Interviewer: The binder covers an exposed loop, neighbouring strands and a helical tail, both greasy and acidic, on a DNA primase/nucleoside triphosphatase C-terminal domain-containing protein.

The target sequence is: MQKAIAEYRAQNDWFGHFLEDKCELGASFRESSSSLYQAYRNYCIDTNEYIRSTTDFYSALENAGFKRINPKGKRFFAGLQLKTDDGDFEEFLG

The starting minibinder is: SSEAEKREMLEIFRRLGLRGEEGVKILKEIVRRLSEDPELAGKLDKVAELRDKLYYEGERAFFSYLKKNPELAKAFRRTVRKVYEELQ

Here is the predicted structure of the unmutated complex.
Amino acid sequence: MQKAIAEYRAQNDWFGHFLEDKCELGASFRESSSSLYQAYRNYCIDTNEYIRSTTDFYSALENAGFKRINPKGKRFFAGLQLKTDDGDFEEFLG
Amino acid sequence: SSEAEKREMLEIFRRLGLRGEEGVKILKEIVRRLSEDPELAGKLDKVAELRDKLYYEGERAFFSYLKKNPELAKAFRRTVRKVYEELQ
């Protein structure tokens, strides 16, 4: 019973799948709200998953404990960042 | 030679782990050193903005700002190399 319920919840945890696959967690990390949602949309397209609204997505971030911050009126979340390759470093150096 | 220098610096970034949480600590130390760099005395407002990018907007915003500010980027690369050498 408990194992079957946990497996059902894991299969329906659209937010947890995105978080595990595309994000790194850390108290010092920051990421813009728009970048997170765009990565989430791309993830859904790549995995053929239903795309939740920005409202649902940002609520999931807050419910998971990531705090919304607004430096200079811009919308960011603290506690995570998108996984990335070295492309940003290469572009900066080039 | 310029391409070789870029590859060397990229390897330094990788060895310092600048993507991870320890990398954020290293970047904070580098920004602290930049605020005391005499070659940047006339550009402390730009160093303060760079610091704000790191503390509030994350590494993507930080490197984007550096790319837009070549003198700051040059001082940053010099300081990264110095920090890397101290850790060897």

What are we judging by?

Designer: Every structure and binding effect here is computed, with nothing measured. Each mutant is compared with the parent, the best design so far. Mutations are always in the binder.

Interviewer: Binder E21 hydrogen-bonds to the backbone of target A27 and S28, V24 rests on S28 and F29, and G58 grazes R30. How would E21Y/V24Q/G58L fare?

Designer: Likely far worse than the parent. No reliable pose emerges, and the three mutations can't be judged separately.

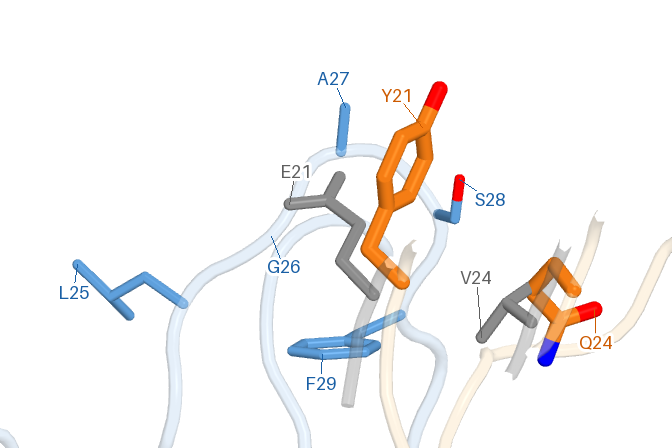
E21Y and V24Q laid onto the parent's pose near target G26 to F29, with old side chains gray, new ones orange and target residues blue. Dashes in these pictures mark polar contacts in a single prediction; a bond that most other predictions lack is treated as absent in the text.

Interviewer: R19 lies against target T84, D85 and F89. How does R19E look?

Designer: Poor; predicted binding deteriorates, with no dependable pose. Glutamate may be repelled by this acidic stretch.

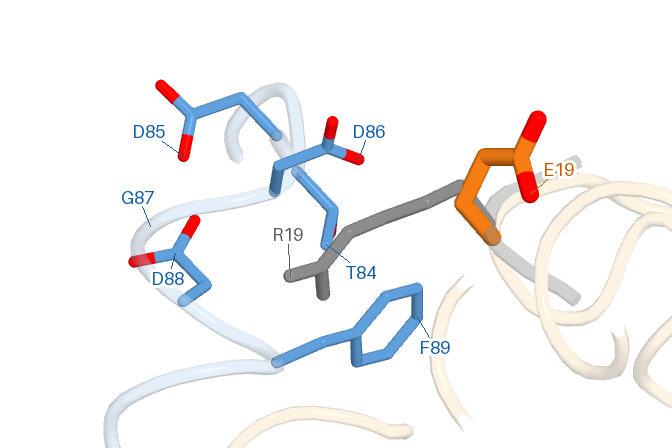
R19E near target T84 to F89.

Interviewer: Back to E21 and its hydrogen bonds to the target loop. Does E21Q leave binding intact?

Designer: No, it is predicted to impair it. Glutamine touches target G26 and F29 but loses those bonds, which probably explains the drop.

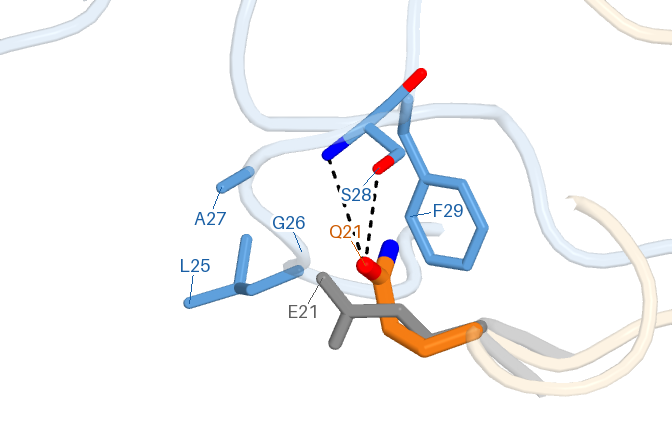
E21Q beside target L25 to F29.

Interviewer: Y56 leans on target P71. Is Y56V an upgrade?

Designer: No, a predicted downgrade, with an uncertain pose. Aromatic rings stack well on proline, and valine may fall short.

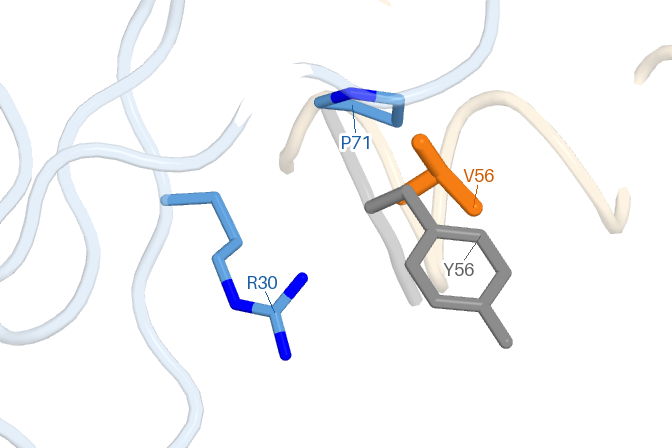
Y56V with target R30 and P71.

Interviewer: L10 touches target D86, F89, E90 and L93; E57 pairs with target K74 and touches F76; E59 has no steady partner. How would L10R/E57F/E59M fare?

Designer: Likely better, so this becomes the parent. R10 forms a salt bridge with target E90, F57 nestles among P71, K72, K74 and F76, and M59 reaches F29. Burying more nonpolar surface plausibly helps, though the credit can't be divided here.

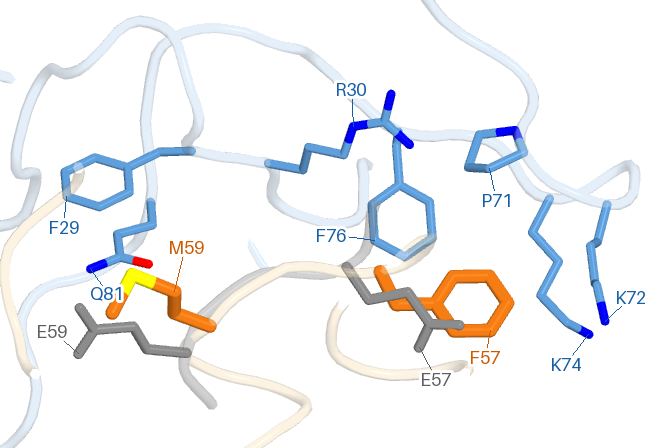
E57F and E59M with target F29, P71, K72, K74 and F76.

Interviewer: With M59 now on target F29, how does M59G look?

Designer: Very poor; predicted binding falls sharply and no convincing pose remains. Glycine removes the side chain and may also loosen the binder's fourth helix.

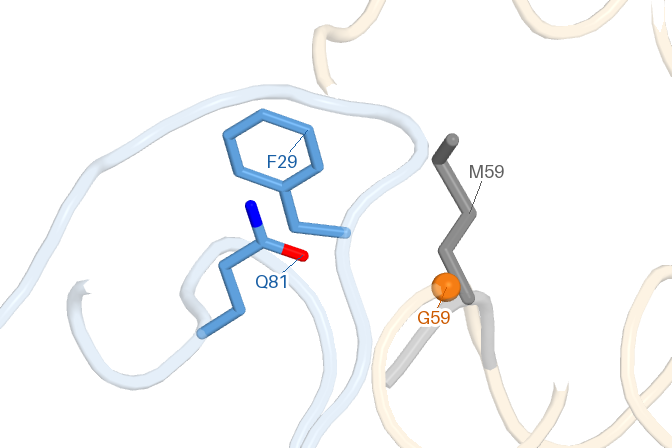
M59G with target F29 and Q81.

Interviewer: K6 touches target L93 and G94, R10 pairs with E90, and R19 touches F89. Does K6M/R10N/R19L leave binding intact?

Designer: No, the prediction is weaker binding. M6 and L19 keep their contacts, but N10 only brushes target L93, and binder M59 leaves F29. Shedding three positive charges beside an acidic tail may contribute.

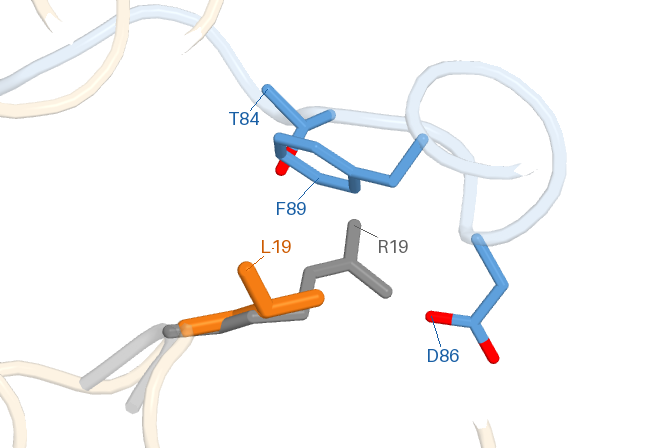
R19L with target T84, D86 and F89.

Interviewer: In this parent, R19 contacts only target F89. Is R19E an upgrade here?

Designer: No, again a predicted downgrade. E19 still touches F89, so charge repulsion near target D86 seems the likelier cause.

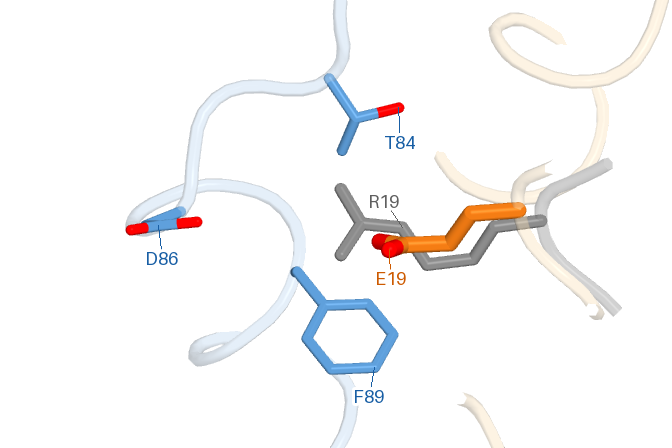
R19E with target T84, D86 and F89.

Interviewer: R60 forms a salt bridge with target E31 and lies against L82. How would R60K fare?

Designer: Likely far worse, without a trustworthy pose. The charge is unchanged, so arginine's reach and broad hydrogen-bonding tip probably matter.

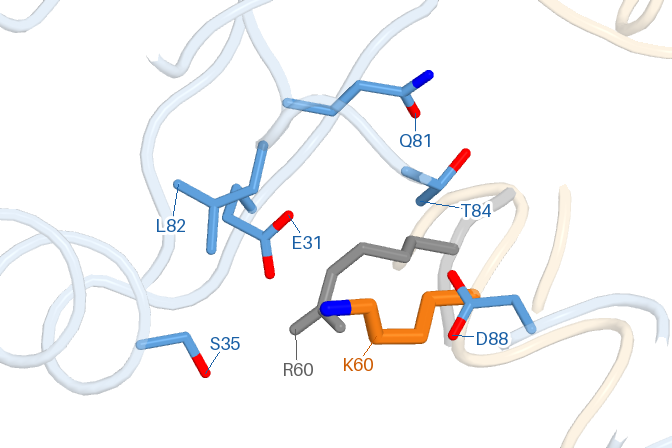
R60K with target E31, L82 and D88.

Interviewer: F63 sits against target F92. How does F63Y look?

Designer: Promising: predicted binding improves, and we keep it. Y63 contacts both target F89 and F92, while binder R19 gains a salt bridge with D86. The hydroxyl has no evident partner, so the ring may simply sit better.

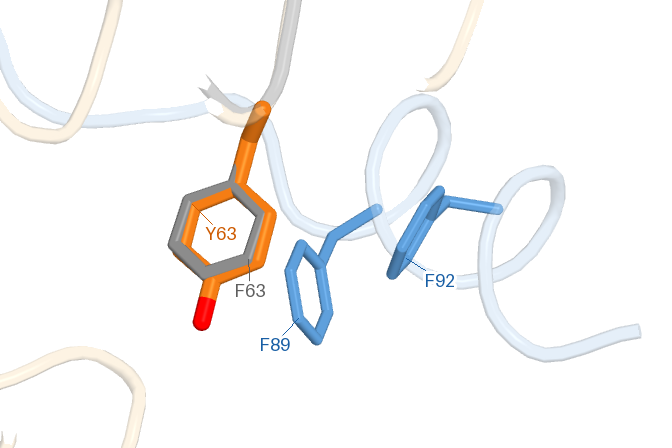
F63Y with target F89 and F92.

Interviewer: Y63 now meets both those target rings. Does Y63W leave binding intact?

Designer: No, modelled binding suffers. Tryptophan touches both, but binder K67 stops packing against target E91. The larger ring may crowd the site, though that K67 contact also disappears in mutants that fare well.

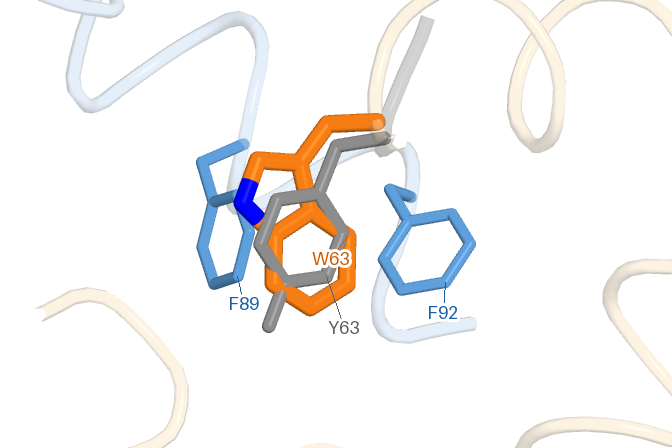
Y63W with target F89 and F92.

Interviewer: R10 pairs with target E90 and touches L93. Is reverting it, R10L, an upgrade?

Designer: No, a predicted sideways move, so R10 stays. Leucine packs against both residues. The salt bridge looks dispensable, suggesting the earlier gain owed more to F57 and M59.

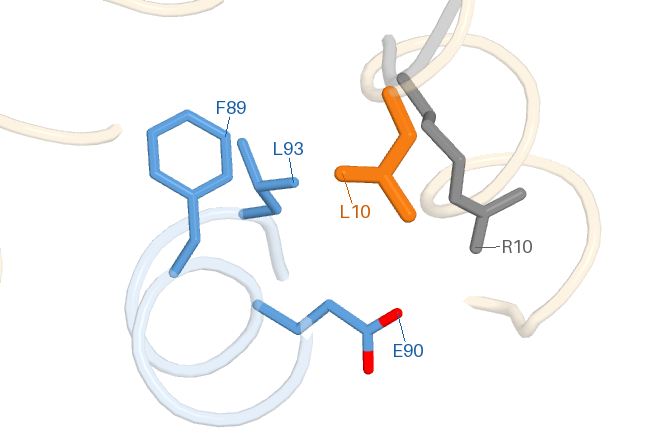
R10L with target F89, E90 and L93.

Interviewer: E21 now spans target G26 to F29, bonding to the loop's backbone and the S28 side chain. How would E21V fare?

Designer: Likely on par, and E21 stays. Valine touches target G26 and F29 and bonds to S28 through its own backbone. That may compensate, so a charge isn't essential here.

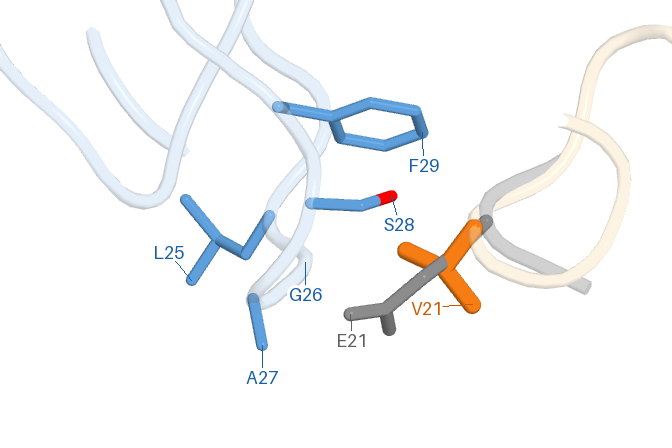
E21V beside target L25 to F29.

Interviewer: A73 touches target F92. How does A73L look?

Designer: Unremarkable, with predicted binding unchanged, so we keep alanine. Leucine touches F92, but the binder's F13, L66 and F76 lose it. Extra bulk seems merely to swap contacts.

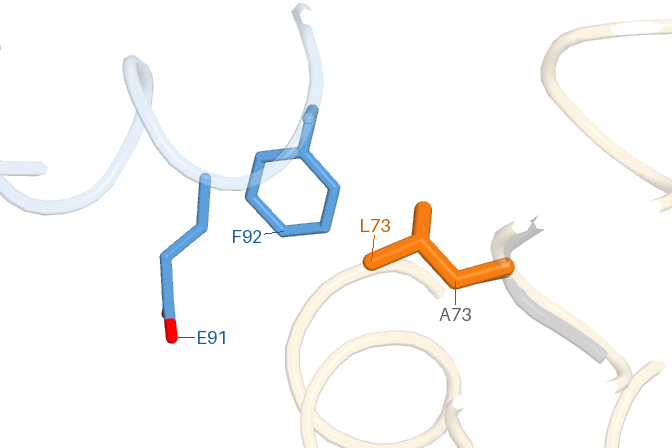
A73L with target E91 and F92.

Interviewer: R10 pairs with target E90, F57 fills the patch from P71 to F76, and K67 pairs with E91. Does R10L/F57E/K67E leave binding intact?

Designer: No, it is predicted to impair it severely. E57 pairs with target K74 but gives up P71 and K72, and E67 faces the like charge of E91. R10L alone is neutral, which points to the two glutamates.

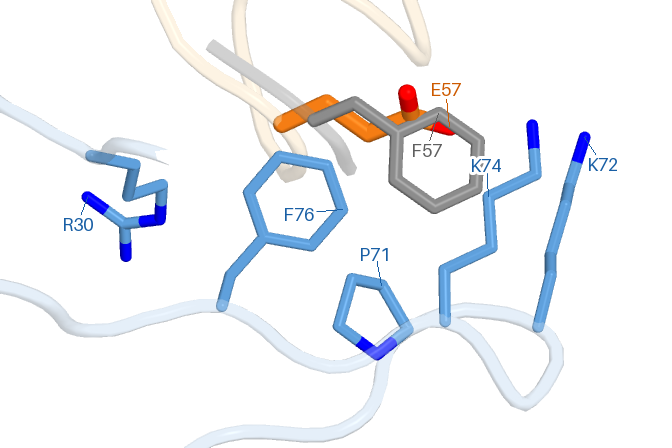
F57E with target P71, K72, K74 and F76.

Interviewer: Return to E21, bonded to target A27 and S28. Is E21D an upgrade?

Designer: Yes, a predicted upgrade, and the new parent. Aspartate keeps the hydrogen bonds while losing contact with target F29. A shorter, less flexible side chain may hold them at less cost.

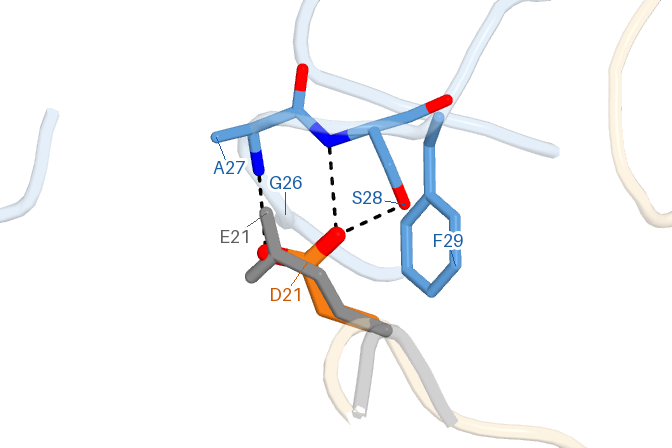
E21D beside target G26 to F29.

Interviewer: V24 touches target S28, F57 covers the P71 patch, and K67 pairs with E91. How would V24E/F57E/K67E fare?

Designer: Likely worse. E24 still touches target S28, but E57 retains only F76, and E67 trades the salt bridge for contact with F92. Lost packing and added negative charge could both contribute.

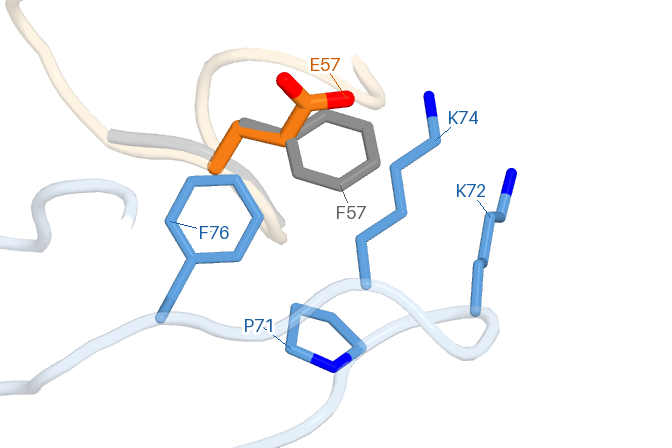
F57E with target P71, K72, K74 and F76.

Interviewer: Which design comes out best overall?

Designer: The one carrying L10R/E21D/E57F/E59M/F63Y. It is predicted to bind far better than the start, with a confidently modelled interface.

Its sequence is: SSEAEKREMREIFRRLGLRGDEGVKILKEIVRRLSEDPELAGKLDKVAELRDKLYYFGMRAFYSYLKKNPELAKAFRRTVRKVYEELQ

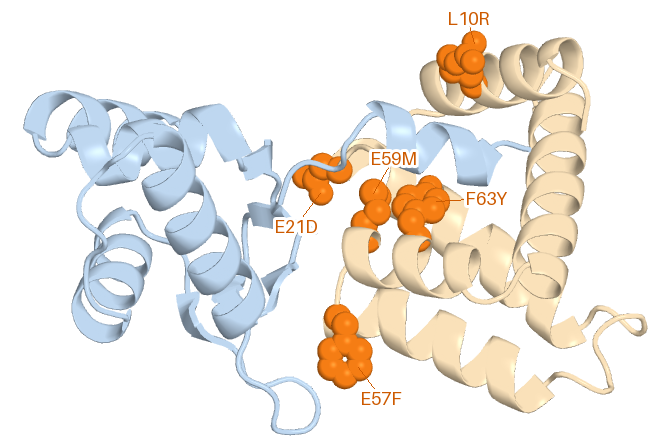
The final complex, target pale blue and binder pale orange, with side chains changed from the start as orange spheres.

Interviewer: So what does this target want from a binder?

Designer: The predictions favor nonpolar cover for the target's F89, F92 and L93, supplied by binder F13, Y63 and their neighbours, with tyrosine preferred over phenylalanine or tryptophan at 63. They favor aromatic rings at binder 56 and 57 against target P71, methionine at 59 against F29, and aspartate at 21 bonding to the A27 and S28 backbone.

The target's acidic residues call for arginine at binder 60, facing E31, and at 19, facing D86; lysine at 67 probably helps opposite E91. Binder position 10 accepts arginine or leucine, and 73 alanine or leucine. Avoid glutamate at 19, glutamine at 21, valine at 56, glycine at 59 and lysine at 60, and be wary of glutamates at 57 and 67, which only come as a pair among these mutants.